# Side-chain chemistry at a loop-rich surface of ribonuclease VapC

A surface that interleaves charges with nonpolar side chains poses a chemical problem: covering the nonpolar groups releases water favorably, but burying a charge without a partner is costly. The site considered here, on ribonuclease VapC from Salinarimonas, is such a surface and consists mostly of loops. The binder is a 92-residue minibinder that presents two helices to it.

Target sequence: METDGDLLDGTTAYLDANILIAFVERRHERLLGIVARARAGRISLVTSELTLAEVIVGPMRDGASELLSQYRELFSQPDLLDVAPVTRAVLERSGEIRAGDGVKLADAIHLATAEIAGCKVFLSSDRRIRPRAPMIRIGIEAVVDGR

Starting binder: NSPAESERRRREILRGMREILERAIGILEKARDTGGDPELALRFARVLIRAMTEQFEVDDPELKRRVEGAREVQDLIEYLKEYKRRVERALQ

A model of the two together, with the target as the first chain:
């Protein structure tokens, strides 16, 4: 029964580069479950066009053309993954975040993108990421078994 | 920061707390009402409350103690509902 309690059901979750790398390259079991729930419409997944730039650096450097194709395919599935543009509104908001918290530019763009997209969860293992209320950061281990 | 900006941020945090409390209560109630795994429901509720208190800098030792020590889904539901009412009162 798909009514097993999942922390993310009914929400919009933002995925950073490390999470997408774990899904695509490491086939992380917990992320496979999250993606399956998103395909079923139970979770809305969001990321940024900036994230594409981040995840393809390694494959491009290594000439890993099959892996690069997998990323391009993933980012071309809007029913699974909403890839938000880096707009002026996102950039201006990222500036406000950086002025207040001093985070790196990339992190601020991710946070701003997640805010503007209405994400409730920022999925990241980086405990230094501190989204603005009501959005909260949750690590992937916590999503599956509450750790 | 002006007093008006500080009050607006305080209210924003309180509204965020209310939303997170509602989600935690919802997870617990679903497990209770559908016969779901009570230990998993308690762990998910704790995840939400820890994230809330850490990120919003909520310094409430009783909240932490009650959430971390809860053994019964119904007891935690009742406590979190009481806590949510306090948050709602602070918003008026």
């Amino acid at each position: 029964m798909e009514t097993d309690g999942d922390l993310l059901d009914g929400t919009t979750a933002y995925l950073d580069a490390n999470i997408l790398i774990a899904f695509v390259e490491r086939r992380h079991e917990r992320l496979l479950g999250i993606v399956a729930r998103a395909r079923a419409g139970r979770i809305s997944l969001v990321t940024s066009e900036l994230t594409l730039a981040e995840v393809i650096v390694g494959p491009m450097r290594d000439g890993a053309s099959e892996l690069l194709s997998q990323y391009r395919e993933l980012f071309s599935q809007p029913d699974l993954l909403d890839v938000a543009p880096v707009t002026r509104a996102v950039l201006e908001r990222s500036g406000e975040i950086r002025a207040g918290d001093g985070v790196k530019l990339a992190d601020a763009i991710h946070l701003a993108t997640a805010e503007i997209a209405g994400c409730k969860v920022f999925l990241s293992s980086d405990r230094r990421i501190r989204p603005r209320a009501p959005m909260i950061r949750i690590g992937i281990e916590a999503v599956v078994d509450g750790r | 920061n002006s007093p008006a900006e500080s009050e607006r941020r305080r209210r924003e945090i309180l509204r965020g707390m209310r939303e997170i409390l509602e989600r935690a209560i919802g997870i617990l109630e679903k497990a209770r009402d559908t016969g779901g795994d009570p230990e998993l429901a308690l762990r998910f509720a704790r995840v939400l409350i820890r994230a809330m208190t850490e990120q919003f800098e909520v310094d409430d030792p009783e909240l932490k103690r009650r959430v971390e020590g809860a053994r019964e889904v119904q007891d935690l539901i009742e406590y979190l509902k009481e806590y949510k009412r306090r948050v709602e009162r602070a918003l008026q």

All structures and effects are computed, with each outcome resting on how a structure predictor scores the interface. Each step mutates the template, meaning the best binder so far, and is compared with it.

## 1. Position 19

Phenylalanine replaces Glu19, which lies in the binder's first helix, contacts target Pro134 and forms a salt bridge with target Lys120. The modelled interaction gets stronger, and this variant becomes the template.

The binder shifts, and the ring settles against target Leu7, Thr11, Lys120 and Val121. Covering these nonpolar groups, including the hydrocarbon stem of the lysine, probably repays the lost ion pair.

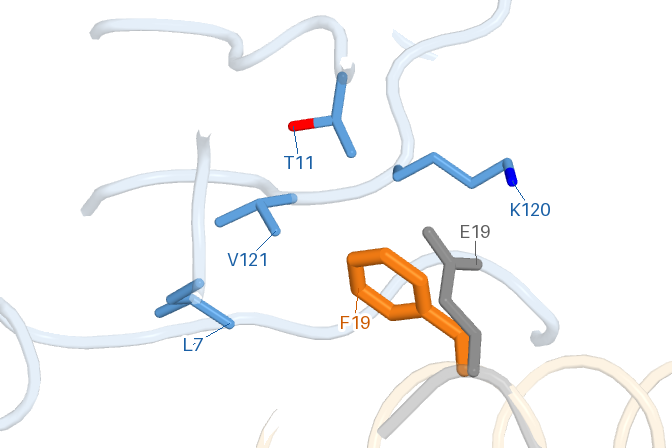
Phenylalanine (new, orange) in place of Glu19 (old, gray, overlaid on the new pose), with target Leu7, Thr11, Lys120 and Val121 in blue. The close-ups each come from a single predicted structure, whose polar contacts are dashed; the text follows the consensus of the predictions, so the two can differ.

## 2. Positions 15, 47 and 48

This step puts methionine in place of Arg15, leucine in place of Val47 and tyrosine in place of Leu48. Arg15 only grazes target Pro134, while in the second helix Val47 touches target Ala142 and Leu48 touches target Leu7. The variant is superior by the score, and all three mutations enter the template.

Met15 remains peripheral, and Leu47 adds target Glu141 to its contacts. Tyr48 lies against target Asp6, Leu7 and Ala142, hydrogen bonding to the backbones of the latter two. Bridging two distant stretches of the target chain may help, although no mutation can be credited separately.

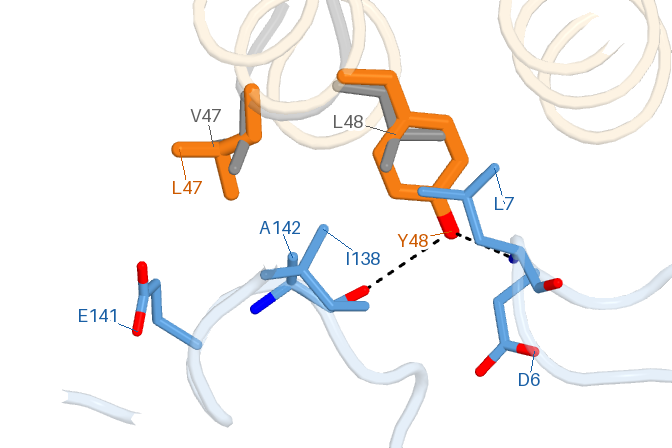
Tyrosine in place of Leu48 and leucine in place of Val47, with target Asp6, Leu7, Ile138, Glu141 and Ala142.

## 3. Position 44

Isoleucine replaces Phe44, a second-helix residue resting on target Ala142, Val143 and Val144. The mutation is predicted to be tolerated, with essentially no change, and the template keeps phenylalanine.

Ile44 retains only the Ala142 contact, while binder Arg23 and Glu54 gain contacts elsewhere. An aromatic ring appears dispensable here.

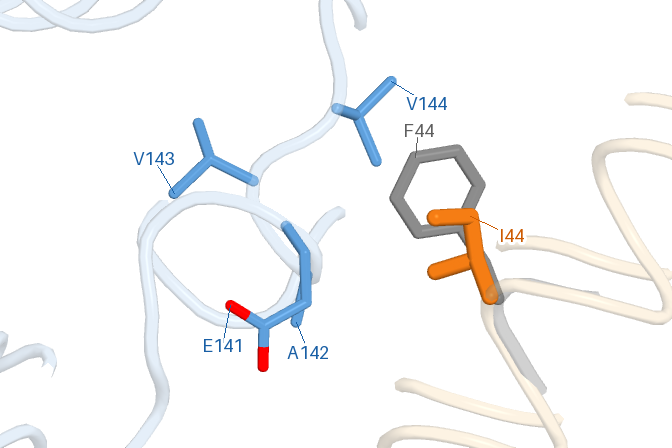
Isoleucine in place of Phe44, with target Glu141, Ala142, Val143 and Val144.

## 4. Position 56

Aspartate takes the place of Phe56, which covers target Ala133, Pro134 and Ile136 from the end of the second helix. Predicted affinity is lower, so the template stands.

Asp56 finds no steady partner, and binder Glu12 loses its salt bridge to target Arg132. A short, charged side chain is presumably a poor cover for this nonpolar patch.

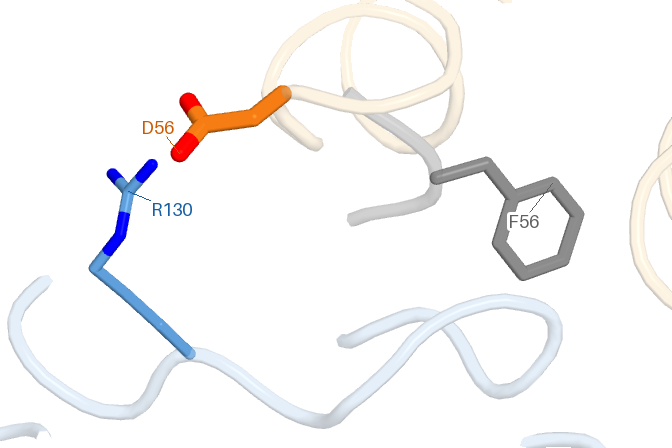
Aspartate in place of Phe56, with the old binder overlaid on the new pose and target Arg130 shown.

## 5. Position 54

Tryptophan is substituted for Glu54, the second-helix residue that forms a salt bridge with target Arg127. The predicted effect is strongly negative, and glutamate stays.

The variant cannot be placed reliably on the target. Losing the charge pair, adding a bulky ring, or both could be responsible.

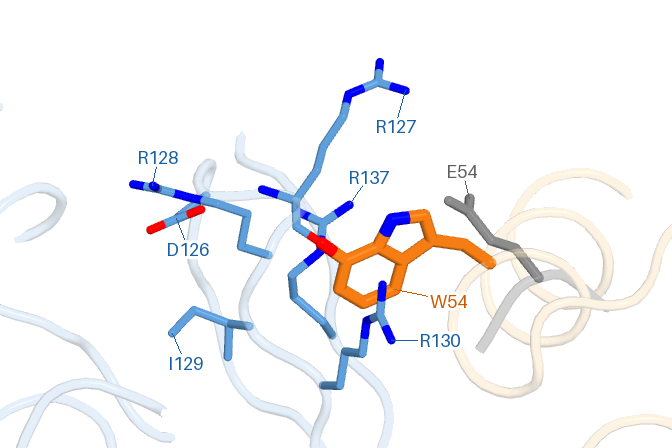
Tryptophan in place of Glu54, with target residues including Arg127, Arg130 and Arg137.

## 6. Positions 9, 47 and 56

Methionine replaces Arg9, valine replaces Leu47 and isoleucine replaces Phe56. Arg9 sits near the like charge of target Arg132, Leu47 touches target Glu141 and Ala142, and Phe56 covers the patch around target Pro134. The combination is far inferior by the score and is discarded.

No dependable binding geometry emerges. Shrinking two nonpolar contacts may outweigh any relief of charge repulsion, but the contributions cannot be separated.

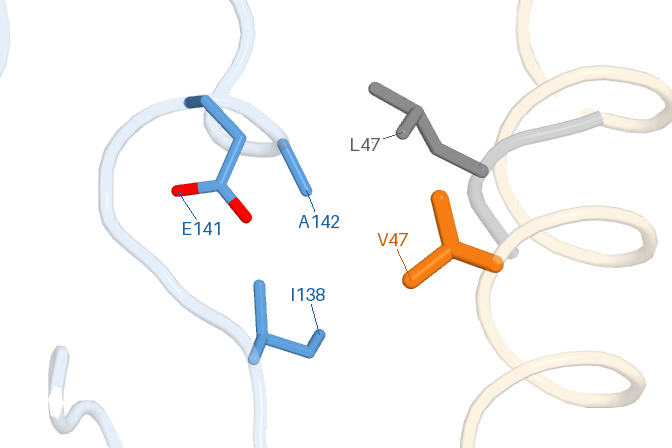
Valine in place of Leu47, with target Ile138, Glu141 and Ala142.

## 7. Positions 3, 15 and 19

Here valine replaces Pro3, and glutamate replaces both Met15 and Phe19. Pro3 has no lasting target contact, Met15 brushes target Pro134, and Phe19 lies against target Leu7, Thr11 and Lys120. The modelled interaction gets much weaker, and none of the mutations is kept.

The binder docks differently, with Glu19 at target Ala133 and Val3 and Glu15 unengaged. Loss of the ring is a plausible cause, since this reverses step 1.

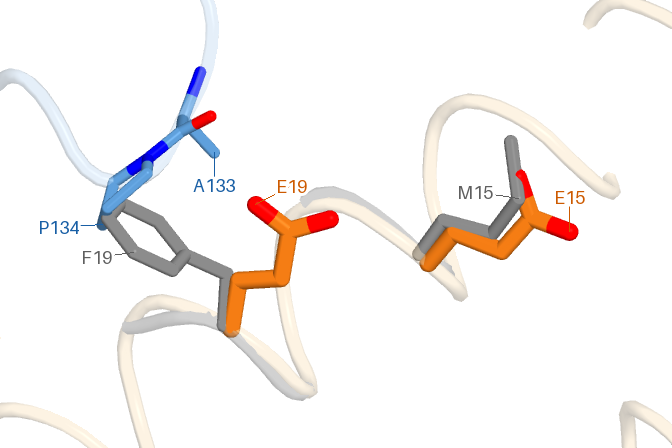
Glutamate in place of Phe19 and Met15, with the old binder overlaid on the new pose beside target Ala133 and Pro134.

## 8. Positions 44, 51 and 56

The second helix receives arginine in place of Phe44 and glutamate in place of both Ala51 and Phe56. The original residues touch, respectively, target Ala142 to Val144, target Ile136, and target Ala133, Pro134 and Ile136. Together the mutations are predicted to be damaging, leaving the template unchanged.

Salt bridges do form, from Arg44 to target Asp4 and from Glu51 to target Arg127 and Arg137, and Glu56 hydrogen bonds to the backbone of target Ala133. These solvent-sensitive interactions apparently fail to repay the lost nonpolar coverage and binder Tyr48's lost hydrogen bond to target Leu7.

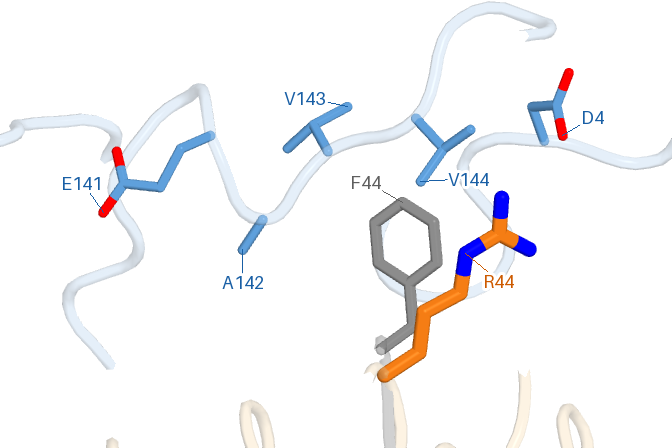
Arginine in place of Phe44, with target Asp4 and Glu141 to Val144.

## 9. Positions 12, 23 and 52

Glycine replaces Glu12, proline replaces Arg23 and glutamine replaces Met52. Glu12 pairs with target Arg132 and touches Pro134, Arg23 hydrogen bonds to the backbone of target Asp6, Leu7 and Asp9, and Met52 skims target Ile136. Predicted affinity is much lower, and the set is dropped.

The prediction yields no trustworthy complex. Besides removing polar contacts, glycine and proline could both destabilize the first helix.

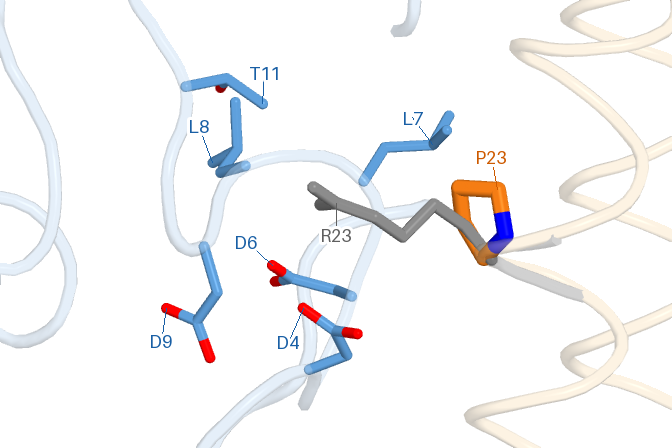
Proline in place of Arg23, laid onto the template's pose near target Asp6, Leu7 and Asp9.

## 10. Positions 12, 13 and 19

The first helix takes phenylalanine in place of Glu12, threonine in place of Ile13 and leucine in place of Phe19. The original residues engage target Arg132 and Pro134, target Ala133, and the patch around target Leu7, respectively. By the score the result is far inferior, so the template is retained.

In an altered pose, Leu19 moves to target Ala133 and Pro134, while Phe12 and Thr13 lack steady contacts. Any of the three mutations could contribute to displacing the helix.

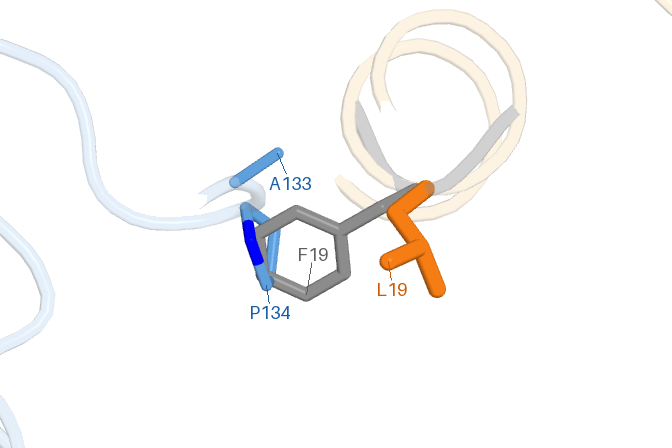
Leucine in place of Phe19, with the old binder overlaid on the new pose beside target Ala133 and Pro134.

## 11. Position 44

Lysine replaces Phe44, which contacts target Ala142, Val143 and Val144. The predicted effect is negative, and phenylalanine remains.

Lys44 hydrogen bonds to the backbone of target Glu141 and Val143, but gives up the nonpolar contacts and approaches the positive charge of target Arg30. Taken with the tolerated isoleucine, this suggests that hydrophobic character matters here more than exact shape.

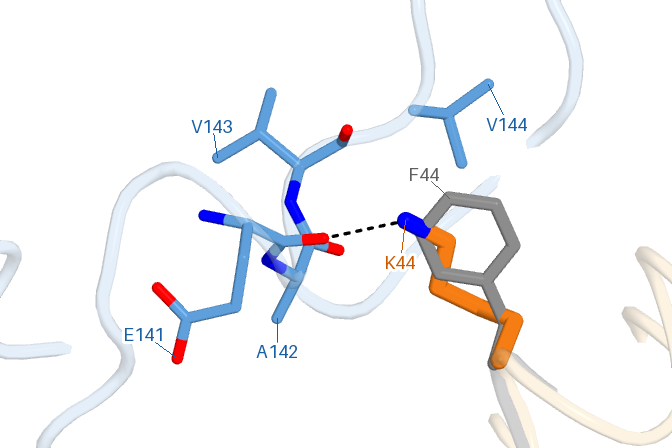
Lysine in place of Phe44, with target Glu141 to Val144.

## 12. Position 19

Methionine is introduced in place of Phe19, whose ring meets target Leu7, Thr11 and Lys120. The modelled interaction becomes much weaker, and the mutation is not adopted.

The binder takes another pose, with Met19 at target Ala133 and Pro134, as Leu19 is in step 10. This single mutation implies that hydrophobicity alone is insufficient and that the broad, rigid ring helps to position the helix.

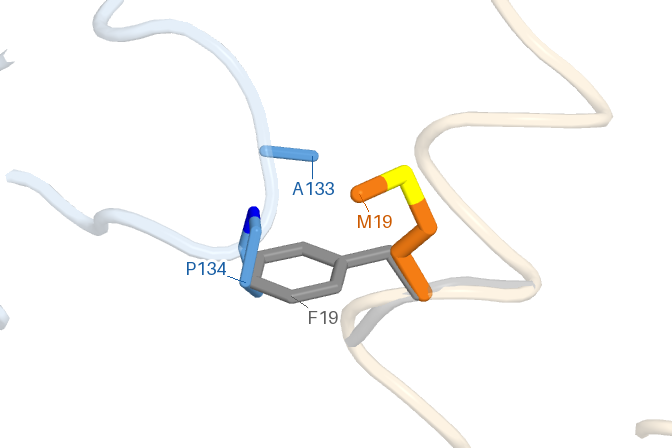
Methionine in place of Phe19, with the old binder overlaid on the new pose beside target Ala133 and Pro134.

## 13. Position 13

Glutamine replaces Ile13, a first-helix residue touching target Ala133. The variant is inferior by the score and is set aside.

Gln13 still reaches Ala133, although binder Tyr48 loses contact with target Asp6. An amide may suit the alanine methyl group less well, but the contacts offer little explanation.

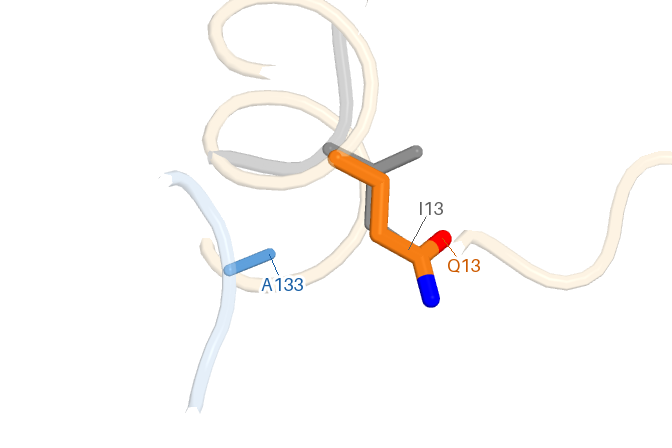
Glutamine in place of Ile13, with target Ala133.

## 14. Position 55

Methionine takes the place of Gln55, which lies against target Arg137 from the second helix and hydrogen bonds to its backbone. This is predicted to be severely damaging, so glutamine is kept.

No reliable pose is found. Methionine is similar in size but cannot donate a hydrogen bond, suggesting that the amide's link to the target strand is important.

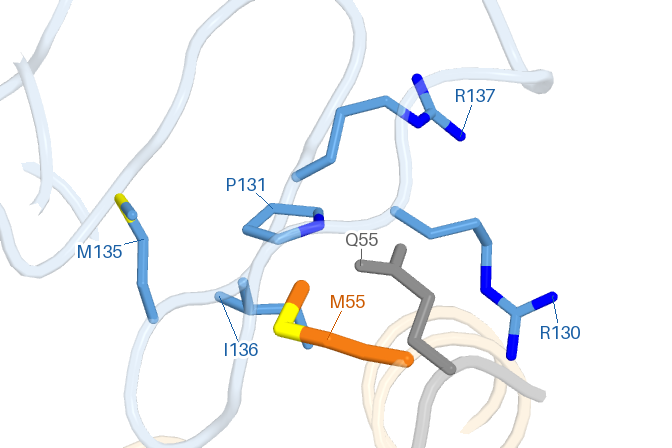
Methionine in place of Gln55, laid onto the template's pose near target Pro131, Met135, Ile136 and Arg137.

## 15. Positions 19, 44 and 57

Methionine replaces Phe19, valine replaces Phe44 and aspartate replaces Glu57. The rings cover the patches around target Leu7 and Val143, respectively, whereas Glu57, in a binder loop, has no steady partner. Predicted affinity is far lower, and the template is unchanged.

Met19 keeps only target Lys120 and Val44 touches only target Val144, while Asp57 gains a salt bridge to target Arg130. Given step 12, Met19 could account for the decline by itself.

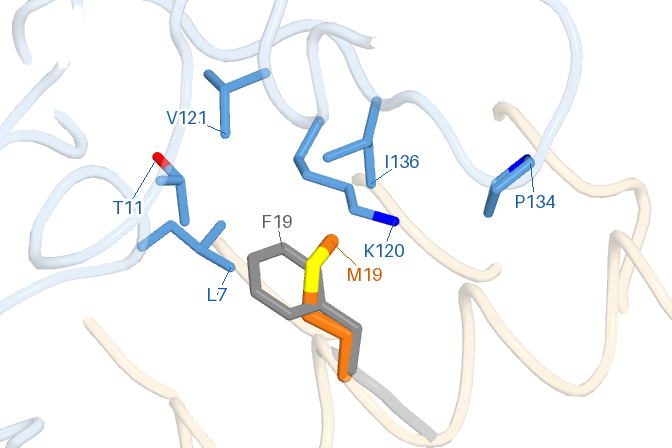
Methionine in place of Phe19, with target residues including Leu7, Thr11, Lys120 and Val121.

## 16. Positions 9, 23 and 57

Serine replaces Arg9, valine replaces Arg23 and arginine replaces Glu57. Arg9 lies near target Arg132, Arg23 bonds to the backbone of target Asp6, Leu7 and Asp9, and Glu57 is unengaged. The predicted effect is sharply negative, and nothing is carried forward.

Ser9 and Arg57 make no lasting contacts, Val23 scarcely reaches target Leu7, and binder Phe19 loses target Leu7 and Thr11. Arg23 may therefore secure this loop beside the ring, although it is never mutated alone.

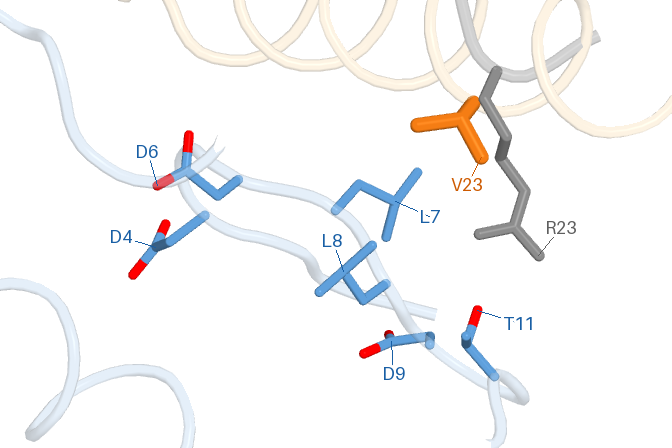
Valine in place of Arg23, with target residues including Asp6, Leu7 and Asp9.

## 17. Position 52

Phenylalanine replaces Met52, a second-helix residue in marginal contact with target Ile136. The variant proves far inferior by the score, and methionine stays.

Phe52 does engage Ile136, but binder Ala51 loses that contact and binder Gln55 rearranges, no longer resting against target Arg137. The ring may crowd its neighbors, though the contacts do not clearly explain so large a decline.

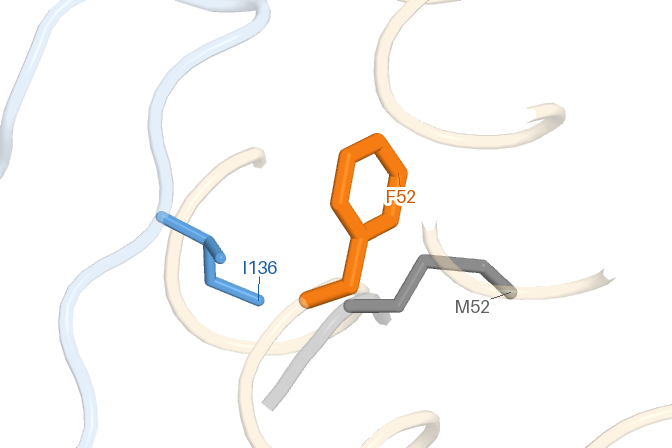
Phenylalanine in place of Met52, with target Ile136.

## What the target asks of a binder

The best design is the template from step 2, carrying Met15, Phe19, Leu47 and Tyr48. It is superior to the starting binder by the score, and its interface is predicted with confidence.

Final binder: NSPAESERRRREILMGMRFILERAIGILEKARDTGGDPELALRFARLYIRAMTEQFEVDDPELKRRVEGAREVQDLIEYLKEYKRRVERALQ

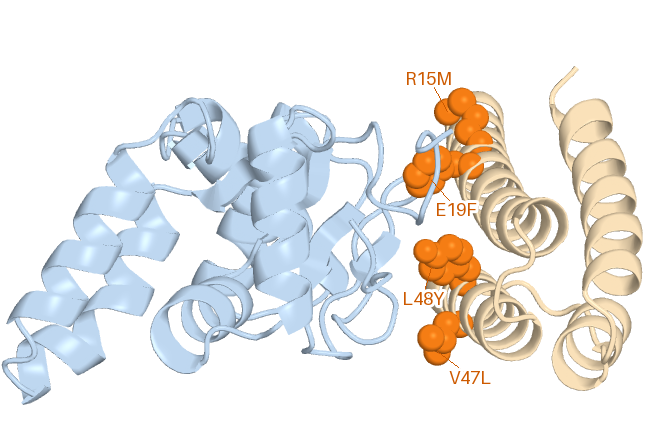
The final complex, with the target pale blue, the binder pale orange and side chains that differ from the start as orange spheres.

The predictions favor nonpolar coverage framed by specific polar contacts. In the binder's first helix, they favor phenylalanine at position 19, against target Leu7, Thr11 and Lys120, and isoleucine over glutamine at 13, beside target Ala133. In the second, they favor hydrophobic side chains at 44, against target Ala142 to Val144, and at 56, over target Ala133, Pro134 and Ile136. Leu47 and Tyr48 are supported only jointly with Met15.

Among the binder's polar residues, the predictions favor keeping Gln55 at the backbone of target Arg137 and Glu54 opposite target Arg127. Arg23, at the backbone around target Leu7, and Glu12, opposite target Arg132, also appear useful, though that evidence comes from combined mutations.

The modelled outcomes argue against charges at binder positions 19, 44 and 56, methionine at 19 or 55, and the bulky rings tried at 52 and 54. Where a variant trades nonpolar coverage for new salt bridges, the predictions prefer the coverage.